# A minibinder on the helix and strand of a peptidase C39 domain

The binder covers a surface where a helix of the target lies beside a β-strand, with loops at either side. Tryptophans and aliphatic side chains make much of this patch hydrophobic, and charged residues line its edges. The target is a peptidase C39 domain-containing protein from Gammaproteobacteria, and the binder has 77 residues.

Target sequence: MNKYRLVKQENEWGCGVACVASLLGIEYDAALKRLEHHKDGKLDEAPLGLDVHEIIWSLADHDLWYIADWRRPAQFPAGSIVCIRGEAPYQSDHYLLMTPQGWMDPWHNTSKNVSAIKADYRDALPIGTEFIVALMPREP

Starting binder: SRAVLLFRTLRPDDLRARLAARRLPAPQLKRPDDPADFFLVLVRRADEERVAREFSREDPLVEIKPATSDDIDRLTR

Co-folded model of the target and the binder:
Amino acid sequence: MNKYRLVKQENEWGCGVACVASLLGIEYDAALKRLEHHKDGKLDEAPLGLDVHEIIWSLADHDLWYIADWRRPAQFPAGSIVCIRGEAPYQSDHYLLMTPQGWMDPWHNTSKNVSAIKADYRDALPIGTEFIVALMPREP
Amino acid sequence: SRAVLLFRTLRPDDLRARLAARRLPAPQLKRPDDPADFFLVLVRRADEERVAREFSREDPLVEIKPATSDDIDRLTR
């Protein structure tokens, strides 16, 4: 599989899984299996999806060293995974991956039908969203 | 089984290098409300006390304690 390819999320909670699958150039289910190793609780139960430390511990298992920065860094190198929040009630916290082609958004079309979810690249983070945290590569 | 240690440091580059040298996976967390950086260091339960002692000896200014679930929630949300 190609690194930084489009990967759609397979569930409403799967944006982090899709970002990691694209980052590592692996299948969605393979990324899910790696990430479940560090998950405290179930991905489809509250709190839904992946927390920051679960992602970073999984990446560290594969010798990819990341930091999490809530202070809004000035730039996002390729490989950065950014969490944003839309305004209620229509958007929960959402992960996007910075790539050489732009922001890979695992839920670009925001379809409520999981089988109709589509990924695409964006030139910028979606308008009207709040930056929450950036997960960025950082060499030791 | 595994345990999580919470480190707090004003010298994160040093700590990150020492953790990498020991192959200890650790998210480094830069929070908006504290100038120090936090690390959630994943260790084997059997190694928890030894790792805490070794890092404290090497740098007495690093704050180290077992991470509670409340610590993890506060630092990762």
């Amino acid at each position: 599989m190609n690194k930084y390819r489009l990967v759609k999320q397979e569930n409403e909670w799967g944006c982090g899984v899709a970002c990691v699958a694209s980052l590592l150039g692996i299948e969605y289910d393979a990324a899910l299996k790696r990430l479940e190793h560090h998950k405290d609780g179930k991905l489809d139960e509250a709190p839904l999806g992946l927390d920051v430390h679960e992602i970073i511990w999984s990446l560290a298992d594969h010798d990819l060293w990341y930091i999490a920065d809530w202070r809004r860094p000035a730039q996002f190198p390729a490989g950065s995974i950014v969490c944003i929040r839309g305004e209620a009630p229509y958007q929960s916290d959402h992960y996007l991956l910075m790539t050489p082609q732009g922001w890979m958004d695992p839920w670009h079309n925001t379809s409520k039908n999981v089988s109709a979810i589509k990924a695409d690249y964006r030139d910028a983070l979606p308008i009207g969203t709040e930056f929450i945290v950036a997960l960025m590569p950082r060499e030791p | 089984s595994r345990a999580v240690l919470l480190f707090r440091t004003l010298r994160p580059d040093d700590l990150r290098a020492r953790l990498a040298a020991r192959r200890l996976p650790a998210p480094q967390l830069k929070r908006p409300d504290d100038p120090a950086d936090f690390f959630l260091v994943l260790v084997r339960r059997a190694d928890e006390e030894r790792v805490a002692r070794e890092f404290s000896r090497e740098d007495p200014l690093v704050e180290i304690k077992p991470a509670t679930s409340d610590d993890i929630d506060r630092l990762t949300r």

Nothing here has been assayed: all structures and effects on binding are model predictions.

At the start, binder residues 28 to 30 pair with the target's strand through backbone hydrogen bonds to Ala68 and Trp70. The binder also lies against the target's helix at His53, Ile56 and Trp57, and its first helix reaches target Trp65, Arg138 and Pro140. Each variant is built on and compared with the working design, the best so far.

## 1. Pro32 to Leu, Leu40 to Gln, Arg77 to Pro

Once these substitutions are made, the binder is predicted to grip far more loosely than the starting design. No reliable pose emerges. Previously, binder Pro32 rests on target Trp70, Leu40 packs on target His53, and Arg77 forms a salt bridge with target Asp51. Lost hydrophobic packing, lost charge or a looser loop could each be responsible.

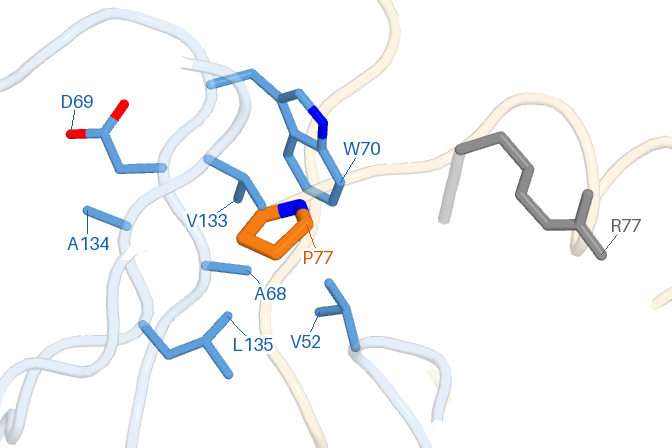
Binder Arg77 to Pro, overlaid on the earlier pose near target Val52, Asp69 and Trp70, with the old side chain gray, the new one orange and target residues blue. Throughout, dashed lines are the polar contacts of just the one model drawn; a bond that most other predictions lack is treated as absent in the text.

## 2. Gln28 to Glu, Asp37 to Asn, Ala46 to Arg

When these substitutions are introduced, predicted binding improves. Binder Glu28 keeps glutamine's packing on target Ile67 and its backbone bond to Ala68. Binder position 37 now grazes target Ile67 instead of Arg71, and position 46 makes no lasting contact either way.

Binder Arg16 and Leu19 gain packing on target Trp65, while binder Pro27 leaves target His53 and hydrogen bonds to target Glu139 and Arg71 disappear. The contacts single out no cause. This variant becomes the working design.

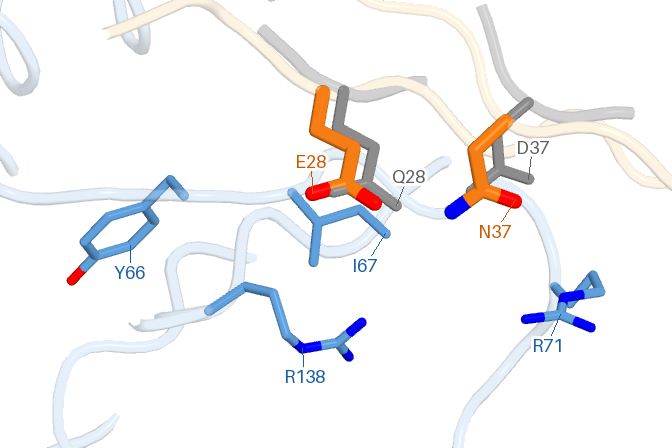
Binder Gln28 to Glu and Asp37 to Asn, with target Tyr66, Ile67, Arg71 and Arg138.

## 3. Glu28 to Leu, Leu40 to Glu, Leu75 to Ile

These substitutions render the binder far less potent in the prediction, with no dependable pose. In the working design, binder Glu28 lies on target Ile67, Leu40 packs on target Trp57, and Leu75 brushes target Trp70. A carboxylate against the tryptophan is plausibly costly, though that substitution is not tested alone.

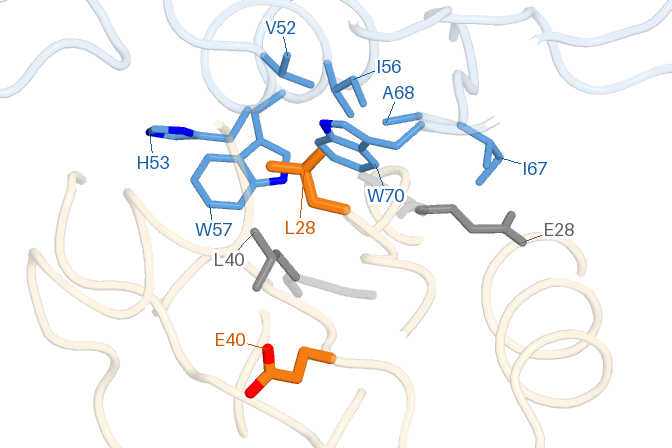
Binder Glu28 to Leu and Leu40 to Glu, with target His53, Trp57 and Ile67.

## 4. Arg16 to Tyr, Ala20 to Asn, Thr76 to Leu

Think of this set as a large downgrade to predicted binding. Binder Tyr16 keeps arginine's packing on target Trp65 and Arg138 but loses Pro140. Binder Asn20 only skims Trp65, where alanine packs on both Trp65 and Pro140.

Binder Leu76 still meets target His53, but Ile72 no longer does. A new salt bridge from binder Asp13 to target Arg138 apparently cannot offset the thinner packing.

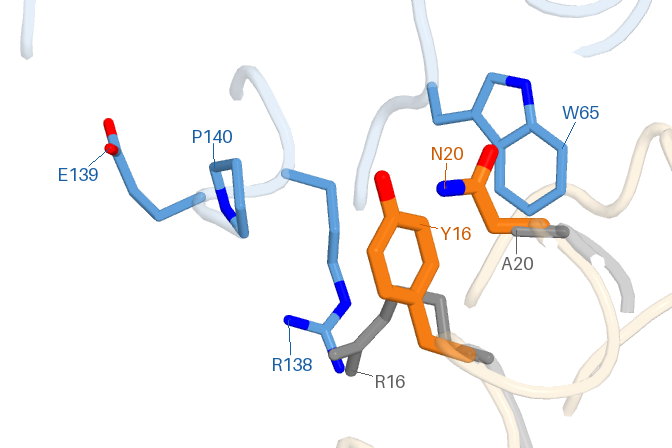
Binder Arg16 to Tyr and Ala20 to Asn, with target Trp65, Arg138 and Pro140.

## 5. Arg16 to Asn, Leu19 to Asn, Arg31 to Lys

In this model, these substitutions appear to leave the binder far worse at binding. Its placement becomes uncertain. Binder Arg16 and Leu19 ordinarily cover target Trp65, and Arg31 lies on target Trp70. Short, polar asparagines probably cover an indole ring poorly.

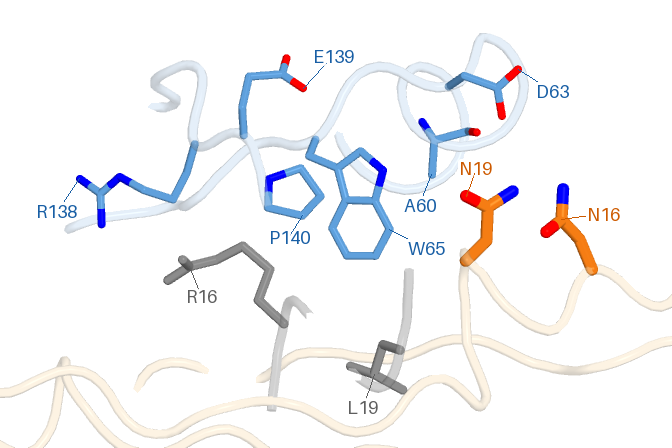
Binder Arg16 to Asn and Leu19 to Asn, overlaid on the earlier pose near target Trp65, Arg138 and Pro140.

## 6. Leu61 to Arg

Once Leu61 becomes Arg, the binder is expected to hold the target far more loosely. The model finds no convincing pose, although this binder loop residue has no steady target contact to lose. The interface offers no explanation; the leucine may support the binder's own fold.

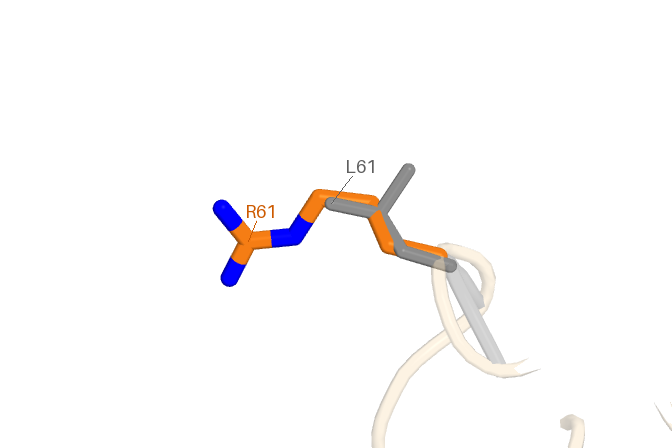
Binder Leu61 to Arg, overlaid on the earlier pose, with no target residue near enough to draw.

## 7. Lys30 to His

When histidine replaces Lys30, predicted binding declines sharply, and the pose is unresolved. Binder Lys30 makes backbone bonds to target Ala68 and Trp70 and packs along Ile67, Asp69 and Arg71. Its long, flexible chain may fit there better than a ring, despite the like charge of Arg71.

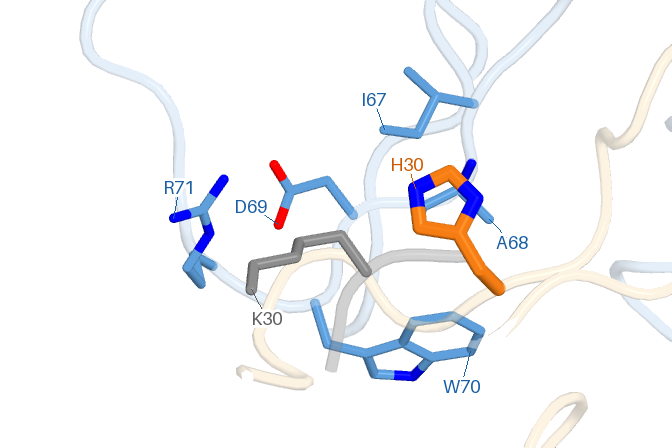
Binder Lys30 to His, overlaid on the earlier pose near target Ile67, Asp69 and Arg71.

## 8. Arg16 to Asp, Glu28 to Trp, Ile72 to Thr

These substitutions render the modelled binder much less potent, with no trustworthy pose. They alter packing across the site: binder Arg16 on target Trp65, Arg138 and Pro140, Glu28 on target Ile67, and Ile72 on target His53. Their separate effects cannot be read from this variant.

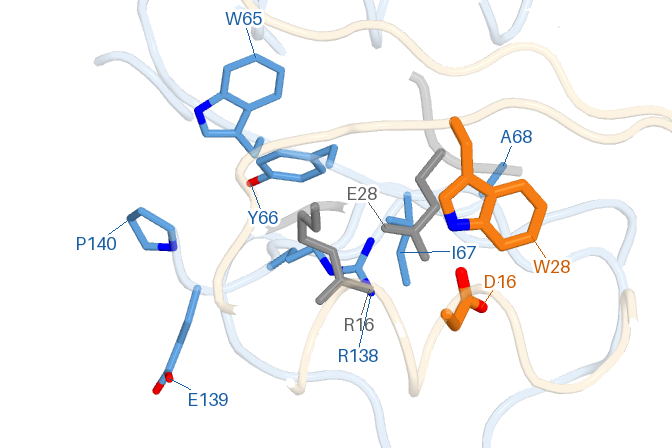
Binder Glu28 to Trp and Arg16 to Asp, with target Trp65, Ile67, Arg138 and Pro140.

## 9. Arg16 to Asp

Think of this substitution alone as a major downgrade to computed binding. Again no pose is secure. Aspartate might seem a natural partner for target Arg138, but binder Arg16 also packs on that residue, Trp65 and Pro140. Its reach likely matters more than the charge repulsion.

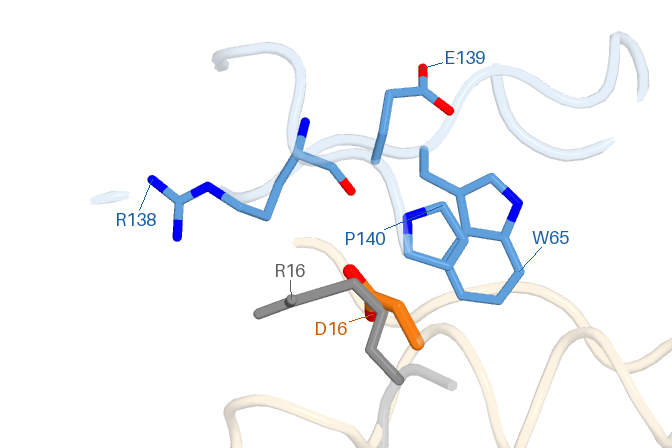
Binder Arg16 to Asp, overlaid on the earlier pose near target Trp65, Arg138 and Pro140.

## 10. Glu28 to Phe

In this model, Phe28 appears to leave the binder much worse at binding. It has no well-defined pose. Binder Glu28 packs on target Ile67 within the paired strands, and a bulky ring may be hard to accommodate there, even beside a hydrophobic neighbor.

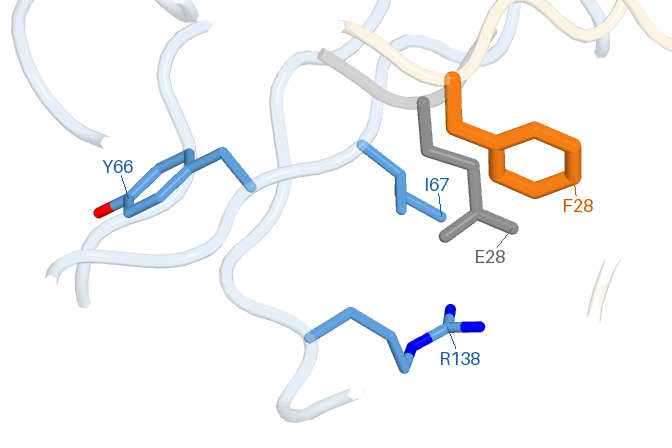
Binder Glu28 to Phe, with target Tyr66, Ile67 and Arg138.

## 11. Leu19 to Phe, Leu24 to Phe, Leu42 to Val

Once these substitutions are made, the predicted grip is far looser. The model cannot place the binder reliably. Binder Leu19 packs on target Trp65, while Leu24 and Leu42 lightly touch target Trp65 and Trp57, respectively. All the replacements are hydrophobic, so shape, perhaps within the binder itself, is the likelier problem.

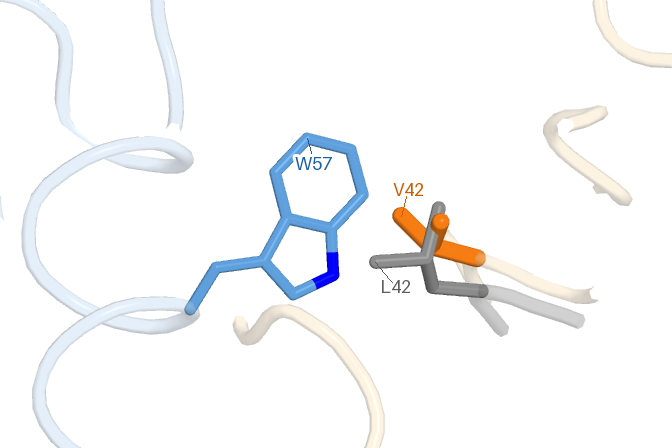
Binder Leu42 to Val, overlaid on the earlier pose beside target Trp57.

## 12. Leu29 to Asp, Arg31 to Gln, Leu75 to Phe

When this set is introduced, computed binding falls steeply, leaving no credible pose. Binder Leu29 and Arg31 normally pack on target Trp70, with Leu75 at its fringe. Aspartate is a poor strand former and an unlikely partner for that ring, making it a suspect, though an unproven one.

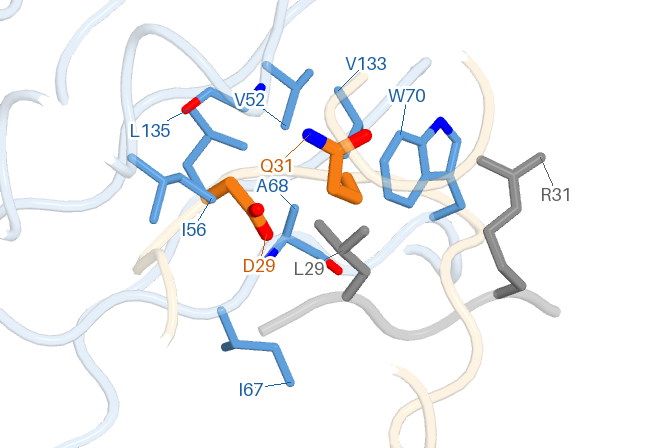
Binder Leu29 to Asp and Arg31 to Gln, overlaid on the earlier pose near target Val52, Ile56 and Trp70.

## 13. Pro27 to Val, Glu28 to Arg, Leu75 to Phe

These substitutions render the binder far less potent in the model. It adopts a different pose. Binder position 27 moves from target Ile56 and Trp57 to Val52, His53 and Ala68, and Phe75 has no lasting contact.

Binder Arg28 keeps the backbone bond to target Ala68 but leaves Ile67, forming a salt bridge with Asp69 near the like-charged Arg71. The new ion pair apparently does not make up for the displaced packing.

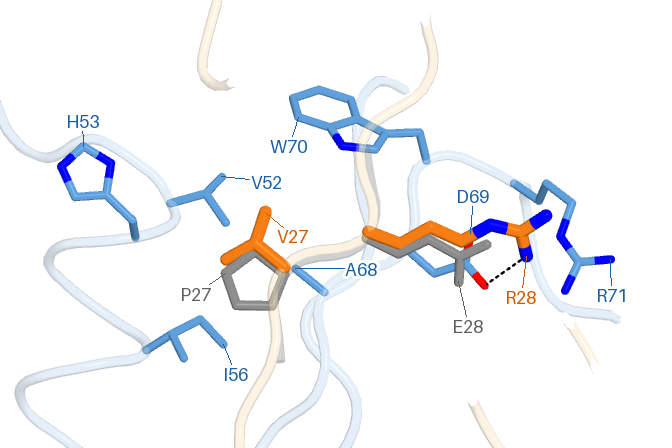
Binder Glu28 to Arg and Pro27 to Val, with the old binder overlaid on the new pose near target His53, Ile56, Asp69 and Arg71.

## 14. Pro27 to Ala

Think of this substitution as an upgrade to predicted binding. Binder Ala27 retains proline's packing on target Ile56 and Trp57 and adds His53. Binder Arg2 gains a hydrogen bond to target His38, and Thr76 reaches target Val52, while binder Leu19 and Pro25 lose packing around target Trp65.

A small side chain without proline's backbone constraint may let the strand settle against the target's helix. This variant becomes the working design.

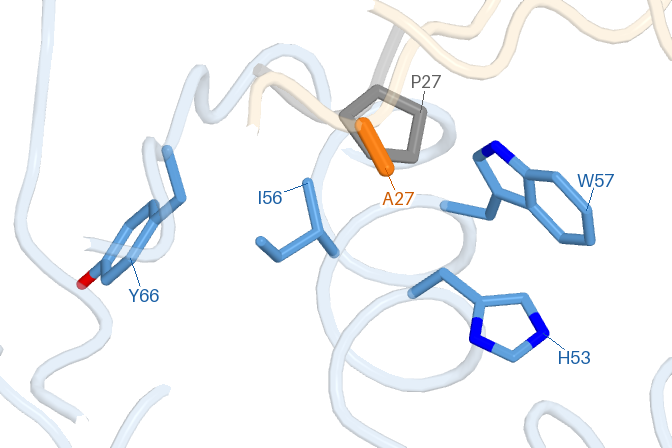
Binder Pro27 to Ala, with target His53, Ile56, Trp57 and Tyr66.

## 15. Glu28 to Tyr

In this model, Tyr28 appears to leave the binder worse at binding. It preserves glutamate's contacts with target Ile67 and Ala68. Binder Lys30 trades packing on target Arg71 for a salt bridge with Asp69, Arg16 gains a hydrogen bond to target Arg138, and Thr76 loses target Val52. These mixed changes do not clearly explain the decline, but a ring again fares worse than glutamate.

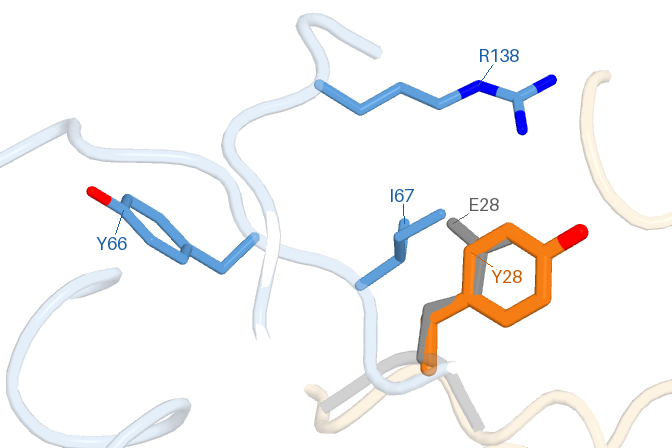
Binder Glu28 to Tyr, with target Tyr66, Ile67 and Arg138.

## 16. Val4 to Thr

Once Val4 becomes Thr, the binder is predicted to grip about as tightly as the working design. Both β-branched residues pack on target Trp57, so their similar shape probably suffices. The working design keeps valine.

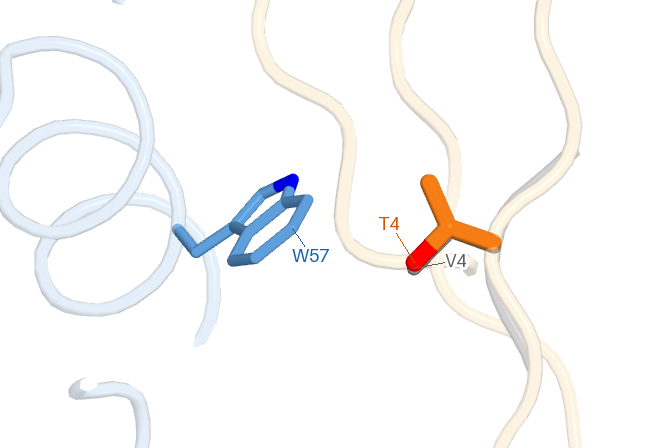
Binder Val4 to Thr, beside target Trp57.

## 17. Ala26 to Leu, Lys30 to Gln, Leu75 to Tyr

When these substitutions are introduced, modelled binding declines greatly. Binder Leu26 packs on target Trp65, where alanine lightly touches Ile56, Trp57, Ala60 and Trp65. Binder Gln30 keeps the strand pairing and replaces the like-charge contact with a hydrogen bond to target Arg71, while position 75 still grazes target Trp70. These seemingly favorable contacts leave the loss unexplained.

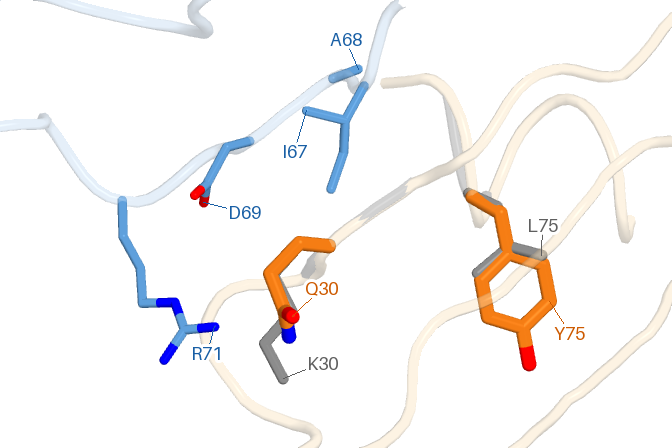
Binder Lys30 to Gln and Leu75 to Tyr, with target Ile67, Ala68, Asp69 and Arg71.

## 18. Arg2 to Met, Val4 to Thr, Ala27 to Leu

These substitutions render the binder much less potent in the prediction. Binder Met2 loses the hydrogen bond to target His38, and Thr4 leaves target Trp57. Binder Leu27 touches the same residues as alanine, but Leu40 loses its packing on target His53 and its backbone bond to Trp57.

Thr4 alone is neutral, which points toward the other substitutions or their combination. The larger leucine may wedge the binder away from the helix.

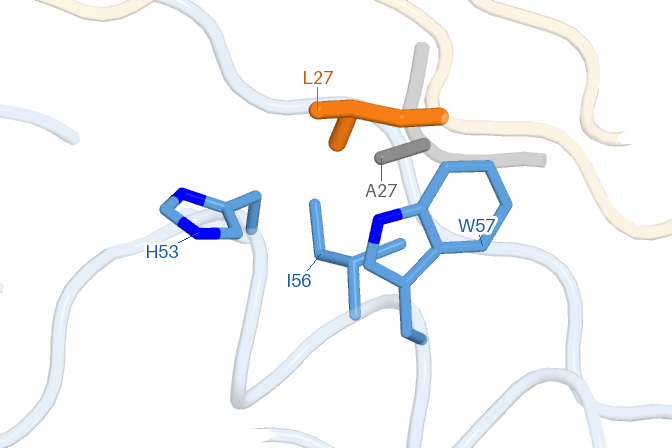
Binder Ala27 to Leu, with target His53, Ile56 and Trp57.

## The resulting design

The best design is variant 14, carrying Pro27 to Ala, Gln28 to Glu, Asp37 to Asn and Ala46 to Arg. It is predicted to bind far better than the start, with a confidently modelled interface.

Final binder: SRAVLLFRTLRPDDLRARLAARRLPAAELKRPDDPANFFLVLVRRRDEERVAREFSREDPLVEIKPATSDDIDRLTR

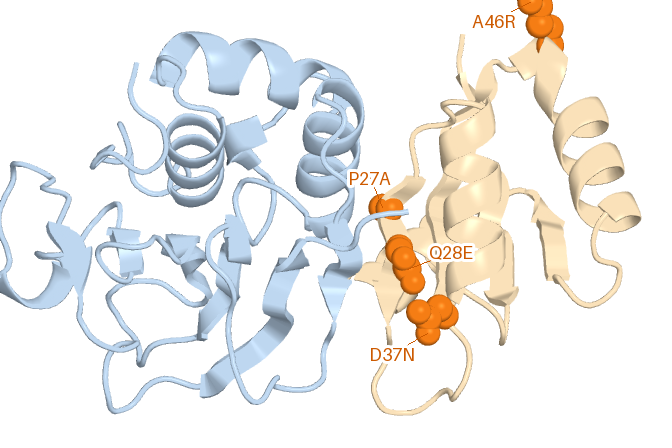
The final complex, with the target pale blue, the binder pale orange and side chains that differ from the start as orange spheres.

## What this target wants from a binder

The predictions favor a binder strand paired with target Ala68 and Trp70, with close packing on either side. Binder position 27 does best with a small alanine against target His53, Ile56 and Trp57. Glutamate at 28 and lysine at 30 outperform the rings tried singly in their places.

Around the target's helix, the favored design keeps binder Leu40, Leu42, Ile72 and Thr76, accepts valine or threonine at 4, and reaches target His38 with Arg2. Binder Leu29, Arg31 and Pro32 cover target Trp70. A long Arg16 and small Ala20 cover target Pro140 and its neighbors. Most of these positions are changed only in combination, so their individual requirements are less certain.

The predictions argue against aspartate at binder position 16, aromatic rings at 28, histidine at 30 and arginine at the noncontacting position 61. More tentatively, they disfavor bulk at 27 and acidic residues facing the target's tryptophans. Throughout, they favor preserving the packing over trading it for a new salt bridge.